Q: An aspartate on the rim of a leucine-rich patch marks this site, on an HTH araC/xylS-type domain-containing protein from Marinomonas ushuaiensis.

The target is: MSLMSNWLDATENKEVDNIKPESRRVYQFRDLMASDEVLTMSLSGISNQLGMSSATLQRNAHEHLNMSVTQFLRIRRLELAKKALYQDGVSIIDAALLAGYNHSSNFTTAFKRQFGVSPTEAYRLSM

The starting nanobody is: QVQLQESGGGLVQPGGSLRLSCAASGRTSSYIVMGWFRQAPGKGREFVASIFRSSGRTDYTDSVKGRFTISRDNAKNTMYLQMNNLKPEDTATYYCARAYLPLPDSSRSGLIHWGQGTQVTVSS

How do they meet?

A: All structures and outcomes here are predictions, with no binding measurements behind them. Numbering is sequential along each chain, not an antibody scheme. The aspartate is target D88, hydrogen-bonded by the nanobody's T28, S30 and Y100. CDR3 covers target L39, L80, L97 and L98, while CDR2 meets target D36 and E37. Mutations are always in the nanobody, and each trial modifies the incumbent, the best design so far.

Q: The first trial is S30G+L111P. S30 in CDR1 hydrogen-bonds to target D88, and L111 in CDR3 rests against target D94, L97 and L98. What happens?

A: Predicted affinity falls sharply, and no reliable pose emerges. Glycine removes a hydroxyl and proline constrains the backbone; either could be responsible.

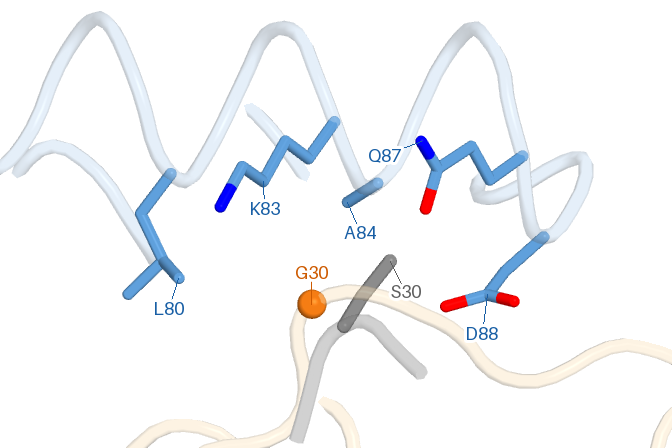
S30G near target L80, K83, A84, Q87 and D88, with the old side chain gray, the new one orange and target residues blue. The close-ups each come from a single predicted structure, whose polar contacts are dashed; a bond that most other predictions lack is treated as absent in the text.

Q: What about S30Y+P102F? S30 has its bond to target D88, and P102 in CDR3 touches target T40.

A: It outperforms the start in silico and becomes the incumbent. Y30 lies against target K83, while F102 finds no steady partner. Binder L101 picks up target T40, though binder S54 loses its bond to D36 and Y100 leaves V90. An aromatic ring suits lysine's long hydrocarbon stem, but neither mutation is isolated.

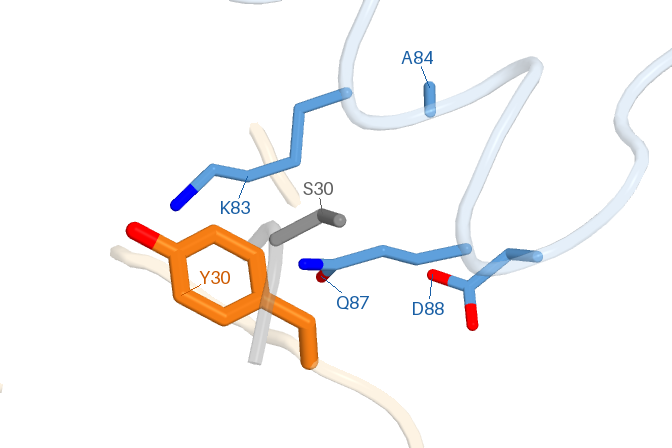
S30Y beside target K83, A84, Q87 and D88.

Q: And Y30S+Y100R? Y30 leans on target K83; Y100 in CDR3 contacts target L80, A84, D88 and L98, hydrogen-bonding to D88.

A: This is far inferior by the score, with no dependable pose. Arginine could pair with aspartate, but its charge probably suits the nonpolar neighbors poorly. Losing Y30 may also matter.

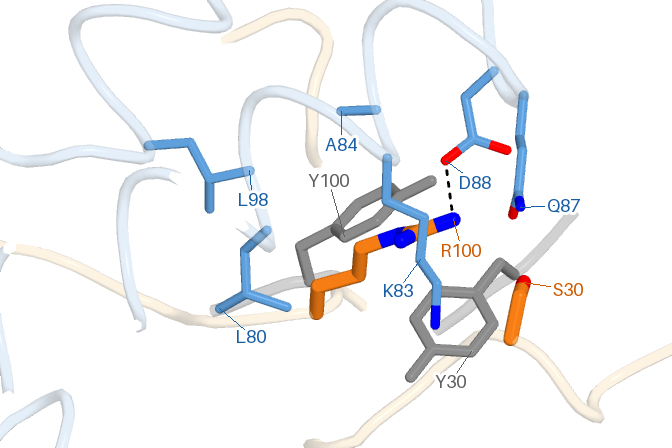
Y100R and Y30S with target L80, K83, A84, Q87, D88 and L98.

Q: Next is F52K+L101Y. F52 in CDR2 lies across target D36 and E37, and L101 in CDR3 nestles among target L39, T40, L80 and L98.

A: The pair is predicted to destabilize the complex greatly, leaving the pose uncertain. Tyrosine may be too bulky for L101's niche, and lysine, despite the nearby acids, lacks a flat packing surface.

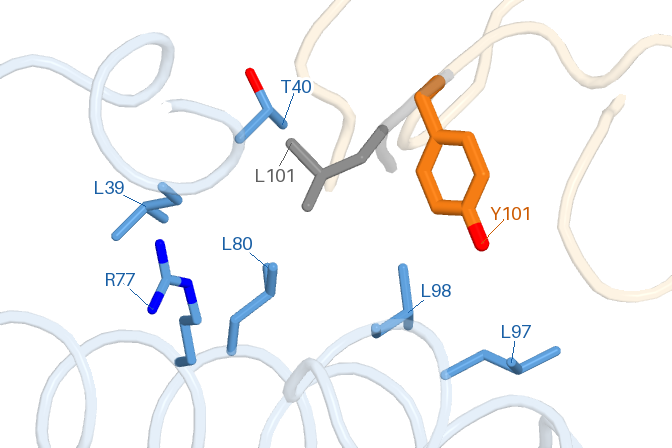
L101Y among target L39, T40, R77, L80, L97 and L98.

Q: Suppose those same residues, with the same contacts, shrink through F52L+L101G?

A: The design underperforms heavily in silico, again without a trustworthy pose. Glycine would empty the niche between the target's leucines, though F52L may share the blame.

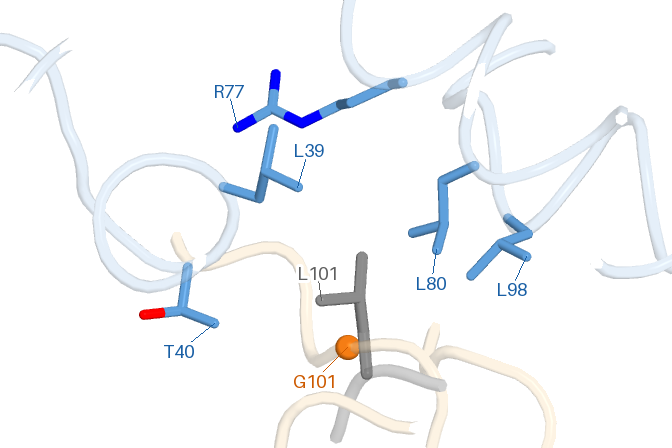
L101G with target L39, T40, R77, L80 and L98.

Q: How does R57Y+Y100L fare? R57 in CDR2 packs and forms a salt bridge with target E37; Y100 spans the nonpolar patch and bonds to target D88.

A: Predicted affinity falls. Y57 still touches E37, without the charge pairing. L100 keeps target L80, A84 and L98 but loses D88, having no hydroxyl to offer. Either lost polar interaction could explain the drop.

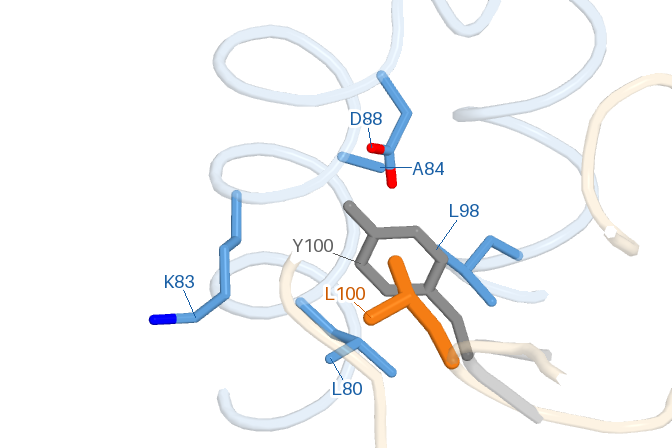
Y100L near target L80, K83, A84, D88 and L98.

Q: Consider R57N+G110H. R57 pairs with target E37, and G110 in CDR3 only grazes target D94.

A: By the score, it is much inferior. Yet N57 packs against and hydrogen-bonds to E37, and H110 does likewise with D94. These contacts hardly explain the size of the loss; perhaps the loop needs glycine's flexibility.

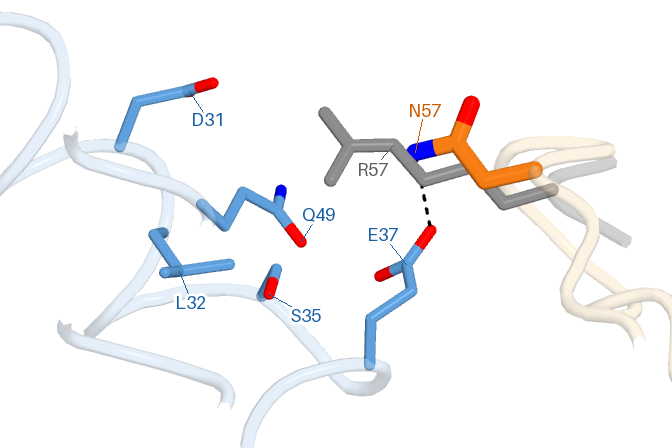
R57N with target D31, L32, S35, E37 and Q49.

Q: What of F52W+L103Y? F52 covers target D36 and E37, while L103 in CDR3 touches target L97.

A: A large destabilization of the complex is predicted, with no reliable placement of the nanobody. Both side chains grow, so crowding is plausible at either position.

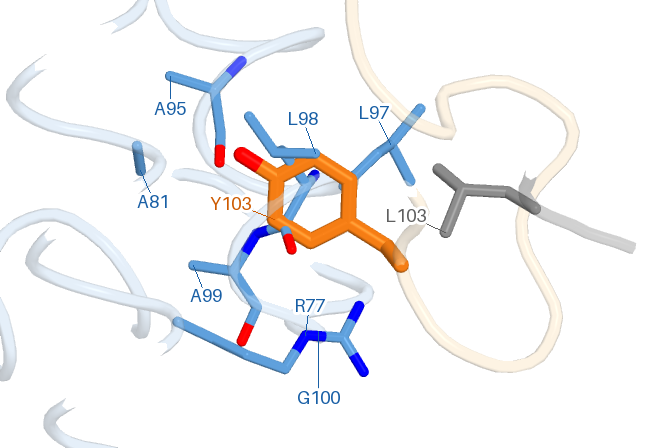
L103Y, laid onto the earlier design's pose, near target R77, A81, A95, L97, L98, A99 and G100.

Q: Now I32L+A99G. I32 in CDR1 contacts target D36 and L80; A99 in CDR3 has no steady partner.

A: Predicted affinity rises, and this becomes the incumbent. L32 keeps the same partners, G99 still has none, and binder L111 gains packing against target L97. Different branching or a freer loop may help CDR3 settle, but the contributions cannot be separated.

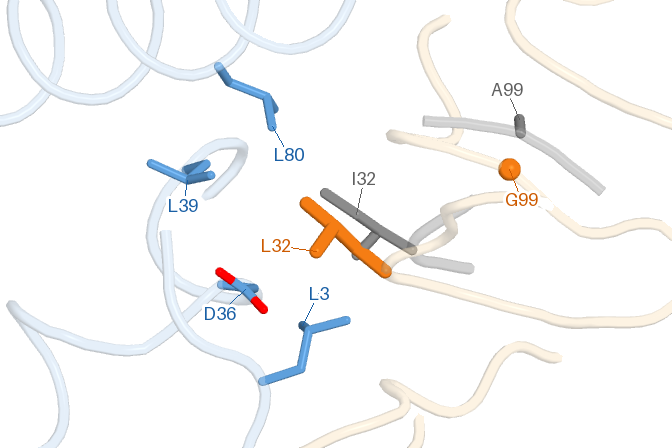
I32L and A99G with target L3, D36, L39 and L80.

Q: In R53T+S109H, R53 in CDR2 has no consistent target contact, and S109 in CDR3 brushes target D94. What follows?

A: It underperforms the incumbent in silico. Neither new residue holds a contact, and binder R108 replaces L111 against target L97. That suggests a less favorable CDR3 arrangement, though the cause is unclear.

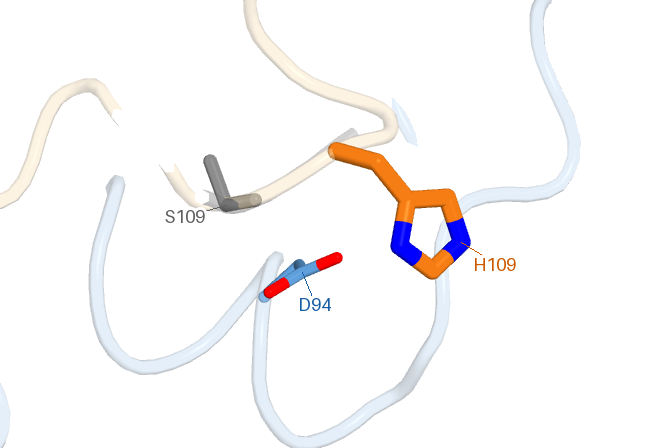
S109H near target D94.

Q: Take F52A+S55V, both in CDR2. F52 rests on target D36 and E37, and S55 hydrogen-bonds to E37.

A: The result is inferior by the score. A52 just reaches target T40, and V55 touches E37 but cannot replace the hydroxyl's bond. Binder Y30 gains a hydrogen bond to target D36, and binder L32 and V33 meet target L39 and T40, respectively. Meanwhile, binder L101 loses L39 and L111 loses L97. The interface seems to shift without recovering what it gives up.

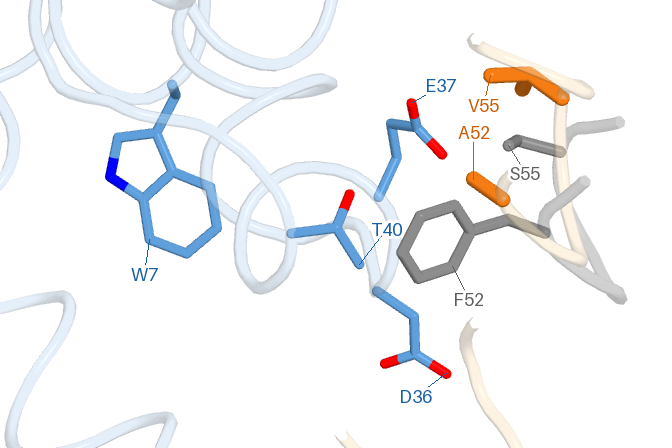
F52A and S55V with target W7, D36, E37 and T40.

Q: What does S54I+Y100L do? S54 in CDR2 skims target D36; Y100 contacts target L80, A84 and L98 and bonds to D88.

A: Predicted affinity drops steeply, and the pose is unresolved. Leucine again cannot bond to D88, and isoleucine may sit badly beside a carboxylate.

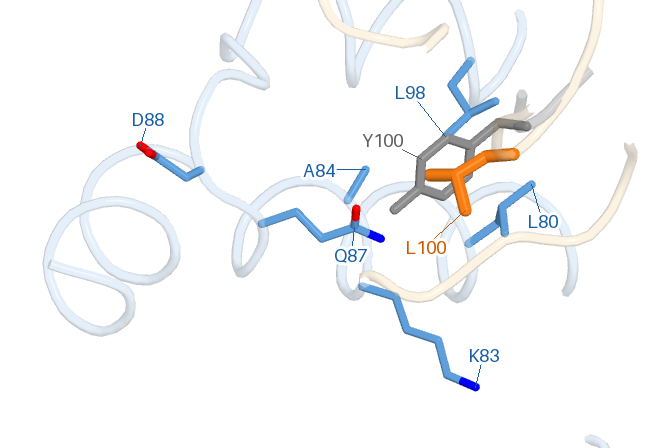
Y100L with target L80, K83, A84, Q87, D88 and L98.

Q: And L103Y+G110R? L103 touches target L97, and G110's backbone hydrogen-bonds to target D94 in this incumbent.

A: It underperforms by a wide margin in silico. Y103 moves to target T40 and bonds to L98's backbone, R110 packs and forms a salt bridge with target D94, and binder Y30 bonds to target K83. However, both position 103 and binder L111 lose target L97. The new polar contacts may not repay that lost hydrophobic packing.

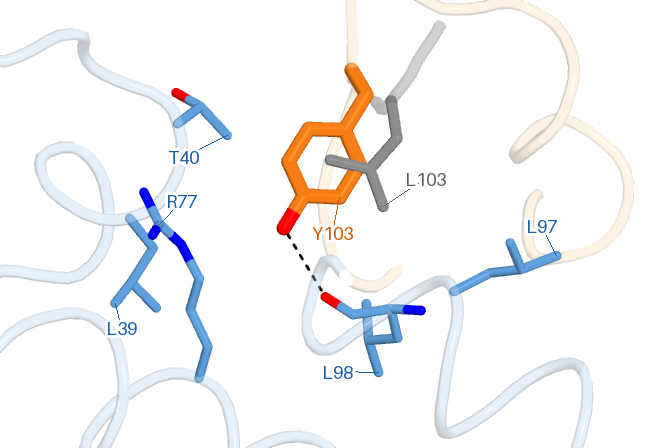
L103Y near target L39, T40, R77, L97 and L98.

Q: Next comes Y100L+L111A. Y100 reaches target L80, A84, D88 and L98, while L111 covers target D94, L97 and L98.

A: These mutations are predicted to destabilize the complex severely, and no convincing pose remains. Both shrink side chains around L98, probably leaving the patch poorly covered.

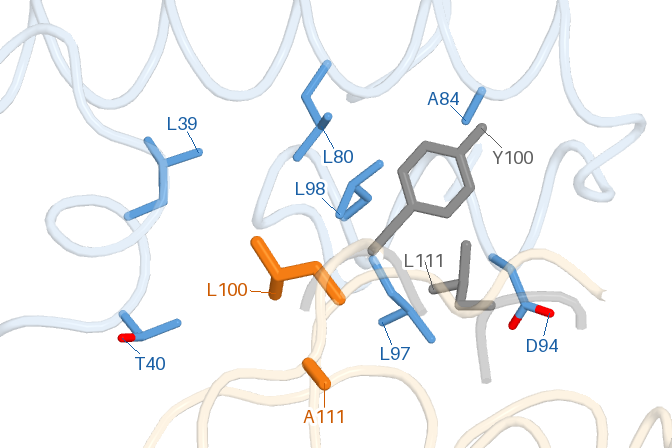
Y100L and L111A with target L39, T40, L80, A84, D94, L97 and L98.

Q: How about Y30S+F52I, where Y30 lies along target K83 and F52 across target D36 and E37?

A: Predicted affinity falls a long way. S30 hydrogen-bonds to target Q87 and D88, while I52 trades D36 for target T40 and keeps E37. Exposed hydrogen bonds compete with water, so they may not make up for the lost aromatic surfaces.

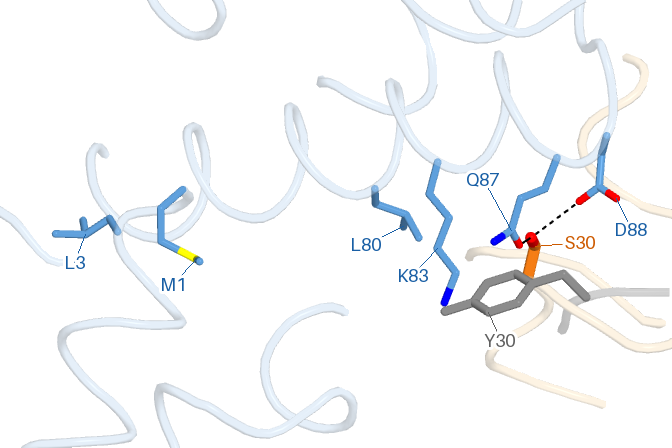
Y30S with target M1, L3, L80, K83, Q87 and D88.

Q: Consider D105A+L111R, both in CDR3. D105 has only glancing contact with target L97; L111 sits on target D94, L97 and L98.

A: The variant is greatly inferior by the score, and its pose is unreliable. Arginine could reach D94 but would bring charge onto the leucines. D105 might also support the loop's shape.

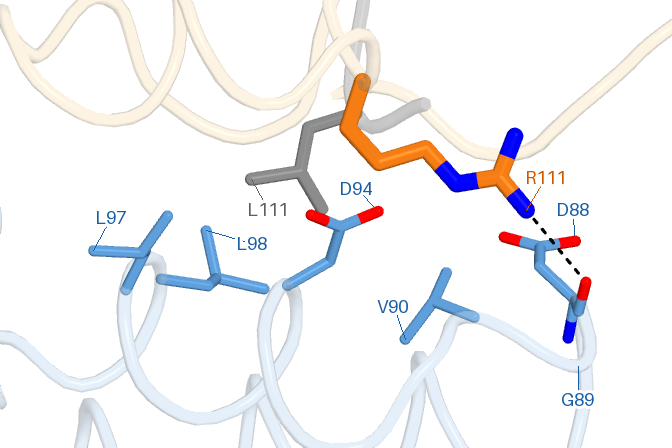
L111R near target D88, G89, V90, D94, L97 and L98.

Q: What about R57Y+S109T? In this incumbent R57 simply packs against target E37, and S109 grazes target D94.

A: The pair is predicted to stabilize the complex and becomes the incumbent. Y57 keeps E37, and T109 packs against D94, although binder L111 loses target L97. Threonine's extra methyl may improve the fit. R57Y also appeared in a losing pair with Y100L, so its effect may depend on context, or have been outweighed there.

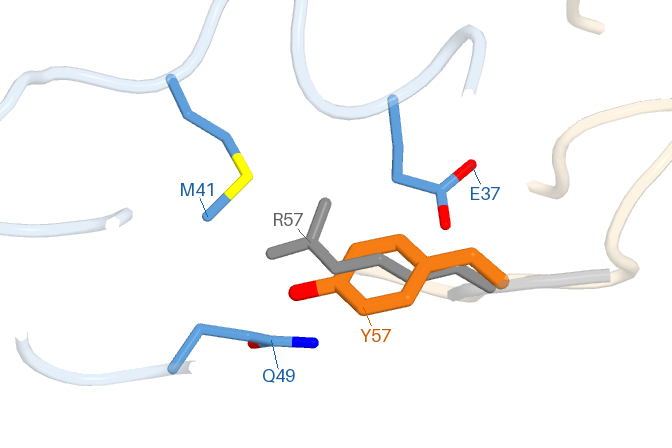
R57Y beside target E37, M41 and Q49.

Q: Then Y57G+L103P? Y57 rests against target E37, and L103 against target L97.

A: In silico, it underperforms markedly. Neither replacement holds a steady contact, binder L101 loses target T40, and binder T109 loses target D94. Removing the ring and constraining CDR3 probably loosen the fit.

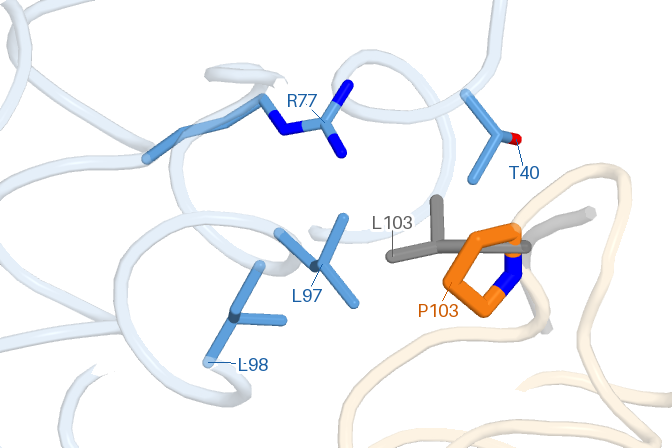
L103P with target T40, R77, L97 and L98.

Q: Which design stands best overall?

A: The one carrying S30Y+I32L+R57Y+A99G+P102F+S109T. It is far superior to the start by the score, with a confidently predicted interface.

Its sequence is: QVQLQESGGGLVQPGGSLRLSCAASGRTSYYLVMGWFRQAPGKGREFVASIFRSSGYTDYTDSVKGRFTISRDNAKNTMYLQMNNLKPEDTATYYCARGYLFLPDSSRTGLIHWGQGTQVTVSS

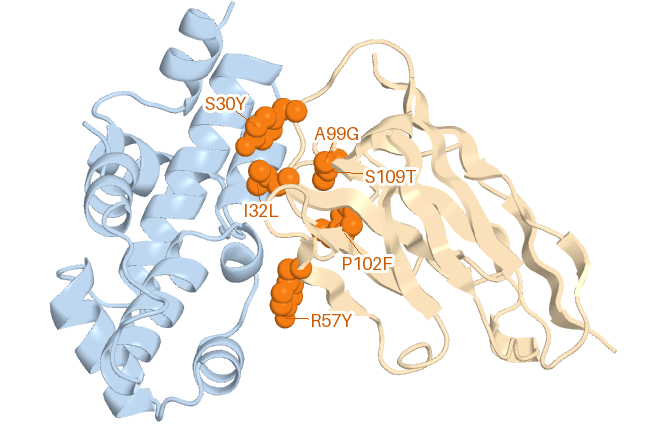
The final complex, with the target pale blue, the binder pale orange and side chains that differ from the start as orange spheres.

Q: What does this target want from a binder?

A: The predictions favor hydrophobic coverage of its leucine patch by CDR3, with polar groups at the rim. Binder Y100 offers both a ring for target L80, A84 and L98 and a hydroxyl for D88. Leucines suit binder position 101 against target L39, T40, L80 and L98, position 103 against L97, and position 111 against D94 and L98. At target D94, the favored design also uses binder T109's packing and G110's backbone hydrogen bond.

Around that core, the predictions favor binder Y30 on target K83, binder L32 on target D36 and L80, and binder F52 across target D36 and E37. Target E37 also takes binder S55's hydroxyl and Y57's ring.

Because mutations come in pairs, these individual preferences remain inferences. Still, the predictions argue against replacing F52 or Y100, resizing the CDR3 leucines or swapping them for proline, and putting bulk at position 110. They also disfavor trading packing for charge: although this site is rich in acids, every variant introducing lysine or arginine has much lower predicted affinity.